The target is a transcriptional regulator of the Cro/CI family from Alphaproteobacteria, and the binder is a nanobody.

Target sequence: MRRRNMDLRLVVGANIRALREARGVPQDELAHVAEIHPTYLSGIENGKRNISLRVLERLAAALVVSEAELVRRKNQ

Starting nanobody: ELQLVESGGGLVQAGGSLTVSCAASGRIFSIQLWGWSRQAPGKERELVAGITRRGITIYADSVKGRFTISRDNAKNTLYLQMNSLKPEDTAMYYCAALSYSRSRGGPKPLYKYWGQGTQVTVSG

Predicted structure:
Amino acid sequence: MRRRNMDLRLVVGANIRALREARGVPQDELAHVAEIHPTYLSGIENGKRNISLRVLERLAAALVVSEAELVRRKNQ
Amino acid sequence: ELQLVESGGGLVQAGGSLTVSCAASGRIFSIQLWGWSRQAPGKERELVAGITRRGITIYADSVKGRFTISRDNAKNTLYLQMNSLKPEDTAMYYCAALSYSRSRGGPKPLYKYWGQGTQVTVSG
């Protein structure tokens, strides 16, 4: 019984945080670029939010990656 | 409407330097991320560099340490200074901007303003 895959919200949150940090972008700056509230972005990165596809689209645009990259599971 | 015009391309020798420019007109304060992409023959377009409204810079790994992006808000112009150029930097360079349209589902990203581009050719 393998229902132990990381919650997708945590996967997406971790991917966003990793990309943002690799680019040297403060969390509030990414929020401004993606036109979302900084508190909402904080919740997203911590895996606490179910985001809409429109929000996913804005975050992918702001990080200059595909939406697929944001949802990709990294089993390392 | 936001308009972007690239200029400053040319032919340079490997190891040389070149600066390309992107002049913006229209609704400039709507830009959240302003940057450069490039496309070499037979290749897909790739992000080169970007700068946010508050001045945070982003670079592709292939250009880090060699390229510097900057903006002059008084002139509404974005610059890409390219040093230590290599033949693999040969491409058409395009200026692009991320802005948003208002829609019933919330802000929709309008990431691309593809101008005519400016050719950079690195020989040797």

The target's site spans helices and loops, mixing nonpolar residues (Val25, Val33, Ala61, Ala62, Val64) with acidic ones (Asp28, Glu29, Glu35) and basic ones (Arg23, Arg58). Numbering runs sequentially along each chain, without an antibody scheme.

All structures are computed rather than measured, as is every verdict on whether binding goes up, goes down or holds. Each variant is built on, and compared with, the best design so far, called the baseline.

## Gln32, Ile58 and Lys112

The binder's Gln32 touches target Val33 and hydrogen-bonds to Glu35, its Ile58 rests against target Arg23 and Val25, and its Lys112 has no lasting partner. What do Q32K, I58L and K112L do together?

They are predicted to weaken binding and are dropped. Lys32 forms a salt bridge with target Glu35, but the nanobody shifts, and its Tyr100 loses target Val33, Ala34 and Arg58. Those losses may outweigh the bridge.

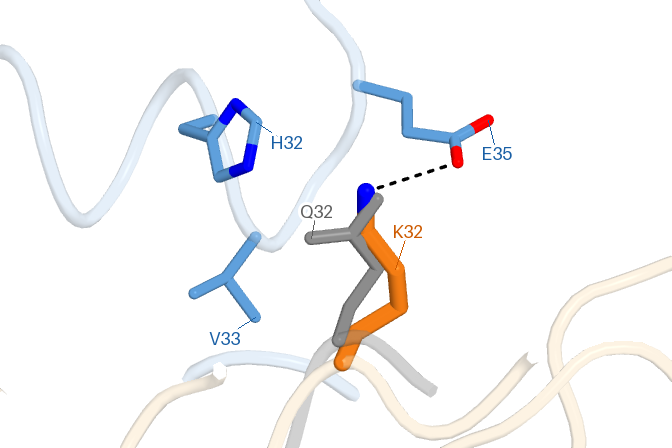
Q32K near target His32, Val33 and Glu35, with the old side chain gray, the new one orange and target residues blue. Throughout, dashed lines are the polar contacts of just the one model drawn; the text counts only contacts that most of the models share.

## Gln32

What if Q32K, beside target Val33 and Glu35, is the only swap?

Predicted affinity holds about level, so the baseline stays. A salt bridge replaces the hydrogen bond to target Glu35, apparently an even trade. The previous loss therefore probably involves the other swaps.

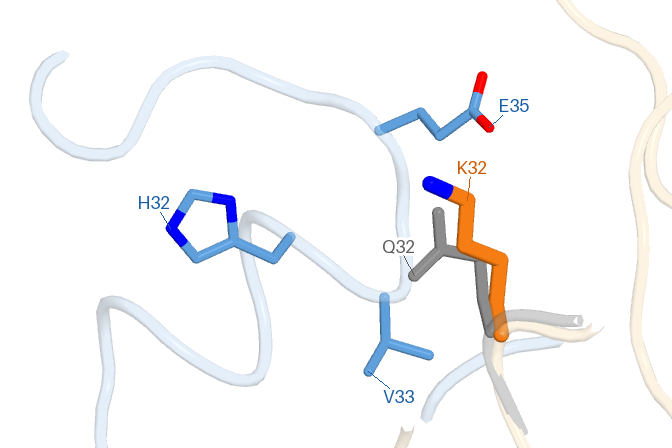
Q32K with target His32, Val33 and Glu35.

## Gln32, Leu98 and Tyr100

In the binder's CDR3 loop, Leu98 touches target Ala61, while Tyr100 hydrogen-bonds to the backbone of target Val33 and lies against Ala34, Glu35 and Arg58. How does Q32K fare alongside L98Y and Y100Q?

Predicted affinity falls, and the variant is discarded. Tyr98 still meets target Ala61, but Gln100 only grazes Glu35, and the binder's Pro107 and Pro109 lose target Arg58. Looser CDR3 packing is a plausible cause.

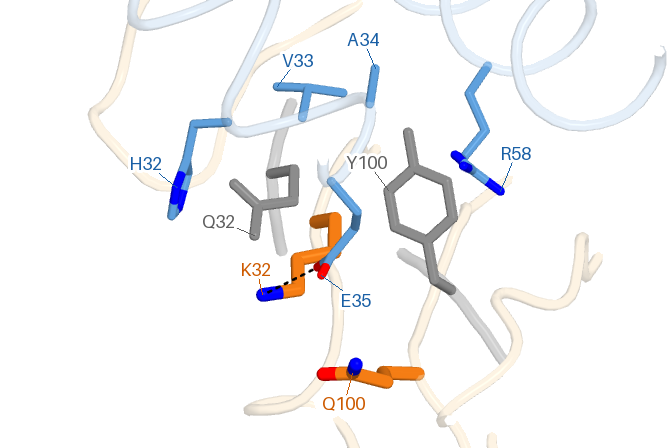
Y100Q and Q32K with target His32, Val33, Ala34, Glu35 and Arg58.

## Gln32, Gly106 and Pro107

The binder's Gly106 brushes target Arg54, and its Pro107 holds target Arg58 through packing and a backbone hydrogen bond. What follows from G106E and P107E, plus Q32N beside target Val33 and Glu35?

The predicted effect is negative, and the baseline stands. Glu107 forms a salt bridge with target Arg54, Glu106 hydrogen-bonds to target Tyr40 and Arg58, and Asn32 bonds to target Val33 and Glu35. These polar pairings may not repay the cost of shedding water and rearranging the loop.

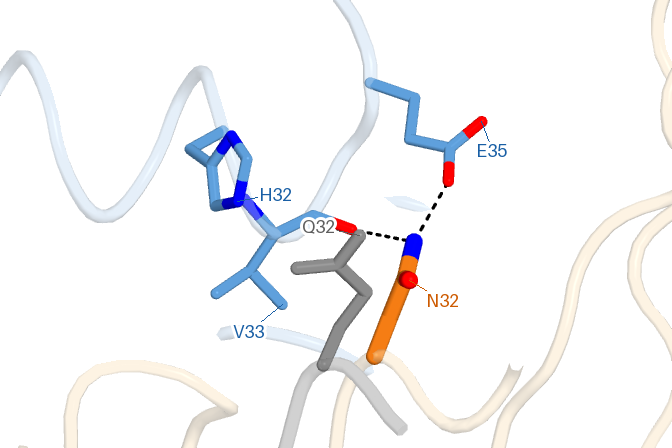
Q32N with target His32, Val33 and Glu35.

## Pro107

How does P107K alone, replacing the proline against target Arg58, affect the design?

Predicted binding is essentially unchanged, and the swap is not kept. Lys107 only skims target Arg54, but the binder's Lys108 takes over the backbone bond to target Arg58 and pairs with Glu35. The loop seems able to compensate.

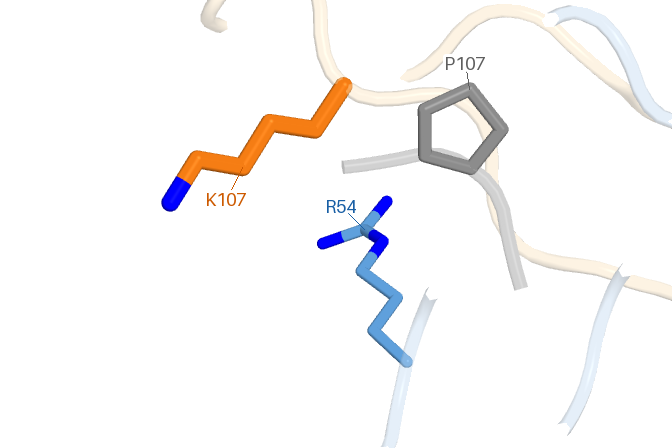
P107K near target Arg54, with the old binder overlaid on the new pose.

## Tyr100, Pro107 and Lys108

The binder's Lys108 lies against target Arg54, while its Tyr100 and Pro107 both meet target Arg58. What comes of the nonpolar set Y100L, P107I and K108L?

This variant is predicted to bind more weakly and is set aside. Ile107 touches target Arg58 and Leu108 bonds to it through the backbone, but Leu100 reaches only target Glu35. Losing the tyrosine's wider contacts may contribute, though no swap is isolated.

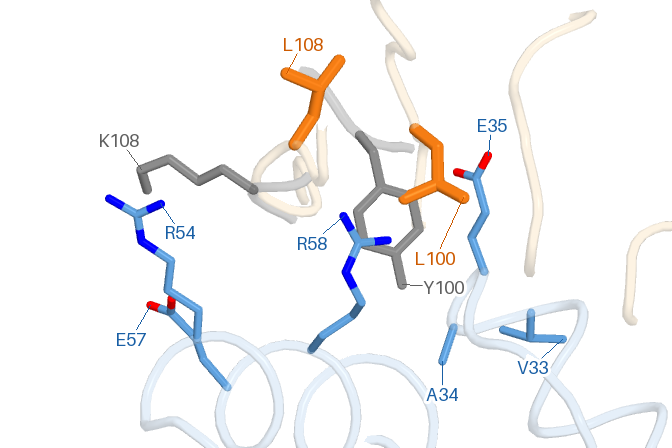
Y100L and K108L with target Val33, Ala34, Glu35, Arg54, Glu57 and Arg58.

## Thr52

The binder's Thr52, in CDR2, nestles against target Glu29 and Val33, hydrogen-bonding to the glutamate. What happens with the similarly shaped T52V?

The swap is predicted to diminish binding, so threonine stays. Valine keeps the packing but loses the bond. Since a methyl simply replaces a hydroxyl, the likely lesson is that target Glu29 needs a polar partner here.

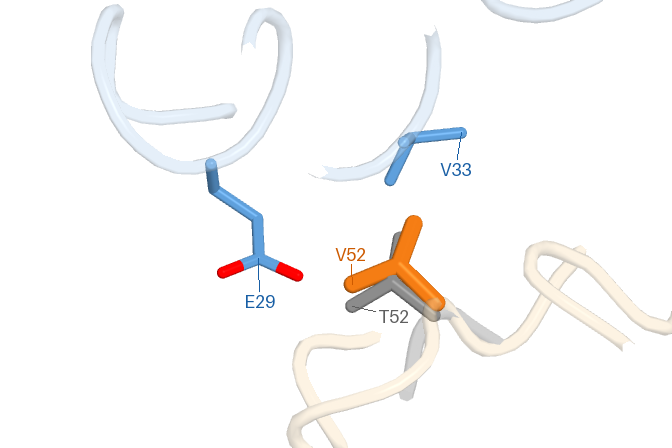
T52V with target Glu29 and Val33.

## Tyr100, Pro107 and Lys108 revisited

Suppose the binder's trio around target Arg54 and Arg58 receives Y100L, P107E and K108L instead. Which way does the prediction go?

Predicted affinity falls, leaving the baseline in place. Glu107 forms a salt bridge with target Arg54, but Leu100 again touches only target Glu35, and the nanobody repositions. The charge pair seems insufficient to offset the disturbance.

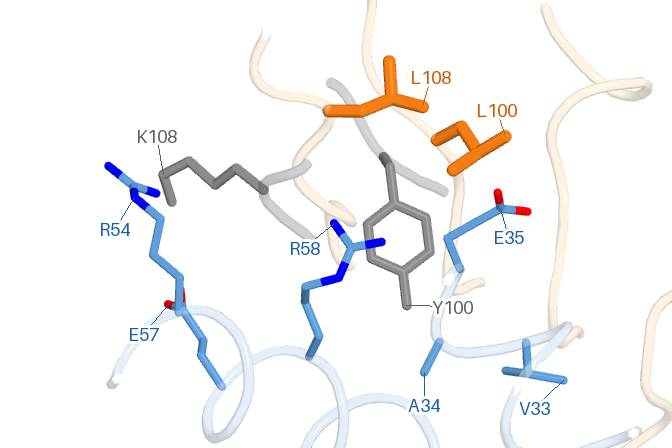
Y100L and K108L beside target Val33, Ala34, Glu35, Arg54, Glu57 and Arg58.

## Ile58, Lys108 and Pro109

The binder's Pro109 sits against target Glu57, Arg58 and Ala61, its Ile58 against target Arg23 and Val25, and its Lys108 against target Arg54. What do I58R, K108Y and P109W bring?

They are predicted to weaken binding greatly and are rejected. The variant cannot be placed reliably, so contacts offer no explanation. Repulsion from target Arg23 and crowding by tryptophan are possibilities.

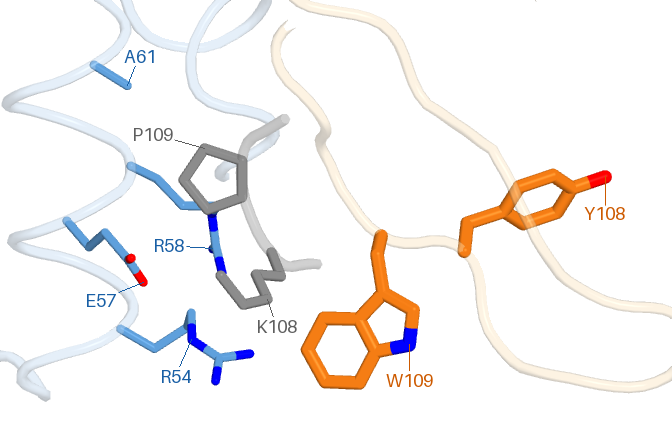
P109W and K108Y overlaid on the earlier pose, with target Arg54, Glu57, Arg58 and Ala61.

## Leu33

The binder's Leu33, in CDR1, makes only glancing contact with target Val33, Ala61, Ala62 and Val64. What does L33G do?

Predicted affinity falls sharply, and leucine is retained. No dependable binding arrangement emerges. Leucine may support the surrounding loops, a job that flexible glycine could not do.

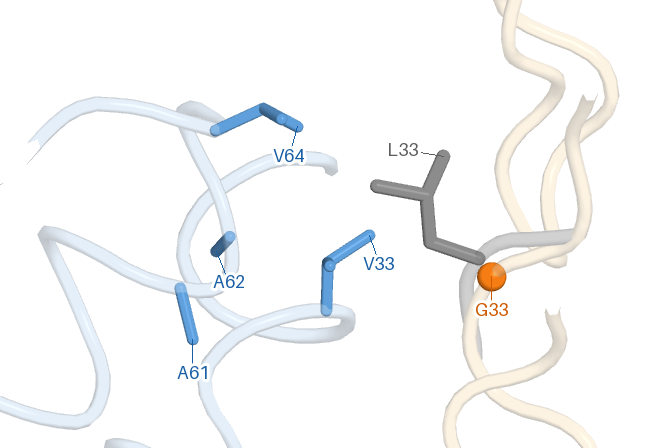
L33G overlaid on the earlier pose, with target Val33, Ala61, Ala62 and Val64.

## Leu33, Arg54 and Leu98

The binder's own Arg54 forms salt bridges with target Asp28 and Glu29, while its Leu33 and Leu98 lie by target Ala61. How do L33T, R54H and L98N fare?

The predicted effect is strongly negative, and none is kept. The binder's placement becomes uncertain. Histidine probably weakens the charge pairing, and polar replacements for the leucines may suit the nonpolar patch poorly.

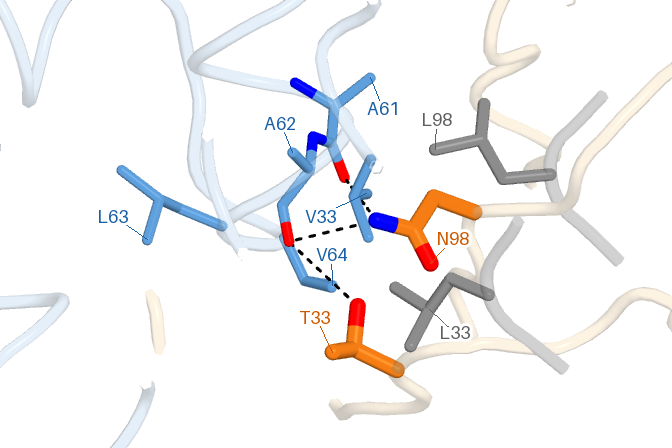
L98N and L33T with target Val33, Ala61, Ala62, Leu63 and Val64.

## Ile58, Tyr100 and Pro107

I58E changes the binder's contact with target Arg23 and Val25, while Y100T and P107E replace rings lying against target Arg58. What is the combined effect?

The variant is predicted to bind far more weakly and is dropped. Without a trustworthy model of the complex, one can only infer that added charges fail to replace lost packing.

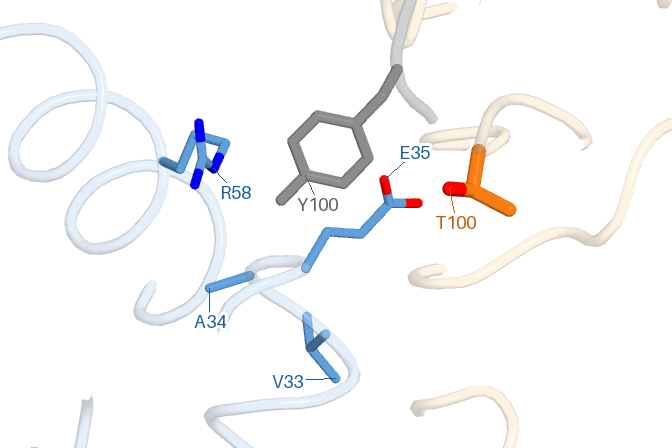
Y100T overlaid on the earlier pose, with target Val33, Ala34, Glu35 and Arg58.

## Arg102

The binder's Arg102, in CDR3, forms a salt bridge with target Glu35. What does R102T change?

Predicted affinity stays about the same, and arginine remains. Thr102 finds no stable partner, while the binder's Leu110 gains target Glu57 and Ala61. Perhaps the bridge is worth little, or the new packing offsets its loss.

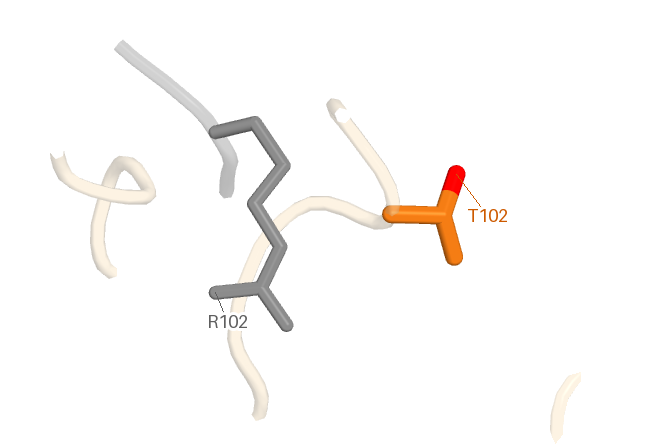
R102T, with the old binder overlaid on the new pose.

## Leu33 revisited

What about L33V, which keeps a nonpolar side chain where leucine brushes target Val33, Ala61, Ala62 and Val64?

It is predicted to diminish binding severely, so leucine stays. Valine reaches only target Val33. Together with the glycine result, this suggests that leucine's length and shape matter more than its light contacts imply.

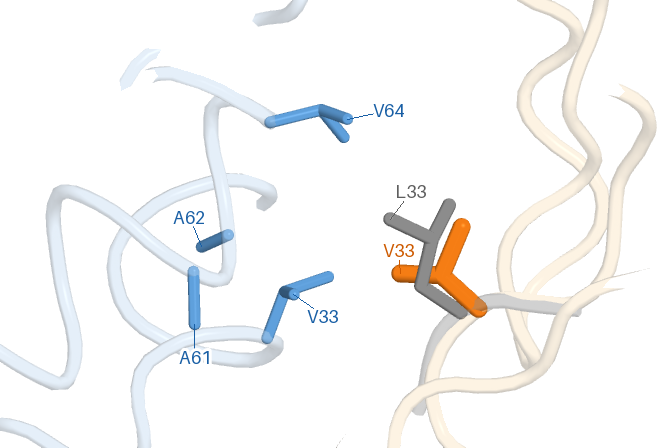
L33V with target Val33, Ala61, Ala62 and Val64.

## Ile56, Tyr100 and Lys108

The binder's Ile56, in CDR2, touches target Val25 and Glu29. What happens when I56F joins Y100L and K108L, at positions facing target Glu35 and Arg54 respectively?

The combination is predicted to strengthen binding and becomes the baseline. Phe56 spreads over target Gly24, Val25, Pro26 and Glu29, while Leu100 meets target Glu35 and Leu108 grazes target Arg58. The ring's broader coverage is a plausible reason, but it is not isolated: the earlier variants with these leucines also replaced the binder's Pro107.

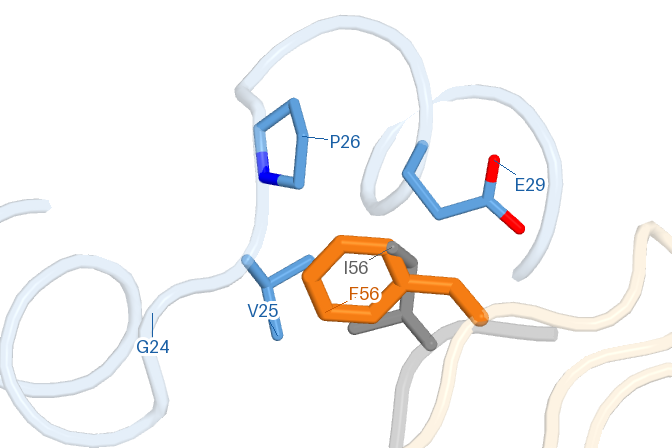
I56F with target Gly24, Val25, Pro26 and Glu29.

## Ile58

In this baseline, the binder's Ile58, in CDR2, touches only target Arg23. How does I58F fare?

Predicted affinity rises, and the swap is carried forward. Phe58 has the same partner, so the contacts alone do not explain the gain. A flat aromatic ring may fit better against arginine's long side chain and planar charged group.

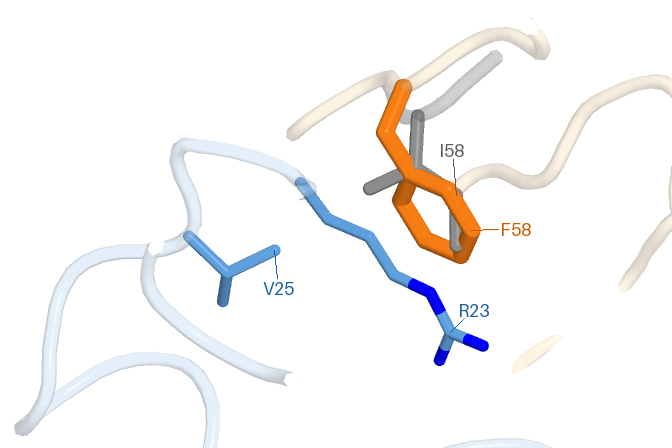
I58F with target Arg23 and Val25.

## Thr57, Leu98 and Lys112

The binder's Thr57 has no consistent partner, its Leu98 now touches target Ala61 and Ala62, and its Lys112 skims target Val64. What do T57I, L98V and K112L do?

Together they are predicted to boost binding, and all are kept. Val98 retains target Ala61, Leu112 covers target Ala61 and Val64, and Ile57 still lacks a partner. The binder's Leu110 and Trp114 gain target Ala62 and Val64 respectively, while its Gln32 loses the bond to target Glu35. Fuller nonpolar coverage probably helps, though no single swap can claim the credit.

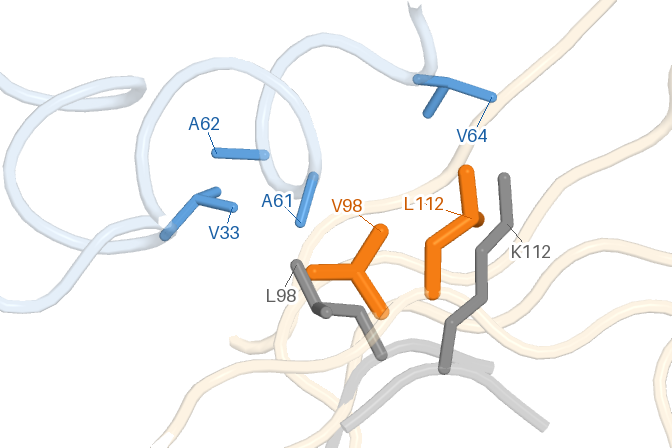
L98V and K112L with target Val33, Ala61, Ala62 and Val64.

## What the target wants

The best design carries I56F, T57I, I58F, L98V, Y100L, K108L and K112L. It is predicted to bind far more tightly than the start, with a confidently modelled interface.

Final nanobody: ELQLVESGGGLVQAGGSLTVSCAASGRIFSIQLWGWSRQAPGKERELVAGITRRGFIFYADSVKGRFTISRDNAKNTLYLQMNSLKPEDTAMYYCAAVSLSRSRGGPLPLYLYWGQGTQVTVSG

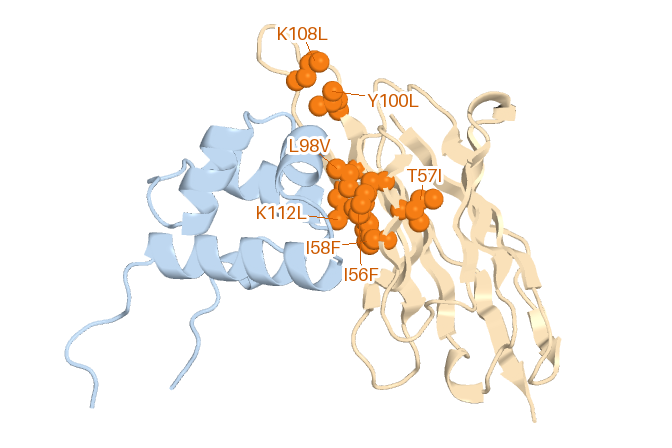
The final complex, with the target pale blue, the binder pale orange and side chains that differ from the start as orange spheres.

In the binder's CDR2, the predictions favor aromatic rings at 56 and 58, covering the target from Arg23 to Pro26. Beside them, they favor polar partners for the target's acids: the hydroxyl of binder Thr52 for Glu29, and probably the charge of binder Arg54 for Asp28 and Glu29.

Over target Ala61, Ala62 and Val64, they favor a nonpolar surface, supplied by the binder's Leu47, Val98, Leu110, Leu112 and Trp114. In CDR1, Leu33 is best left intact, while Gln32 bonds to the target backbone at His32 and Val33. Leucines at binder positions 100 and 108 are accepted alongside Phe56 and Pro107.

The predictions argue against shrinking the binder's Leu33 or removing its Thr52 hydroxyl. Charge at binder position 58 also looks risky, although it appears only in combinations. Extra salt bridges to target Glu35 or Arg54 bring no predicted gain in any variant that forms them.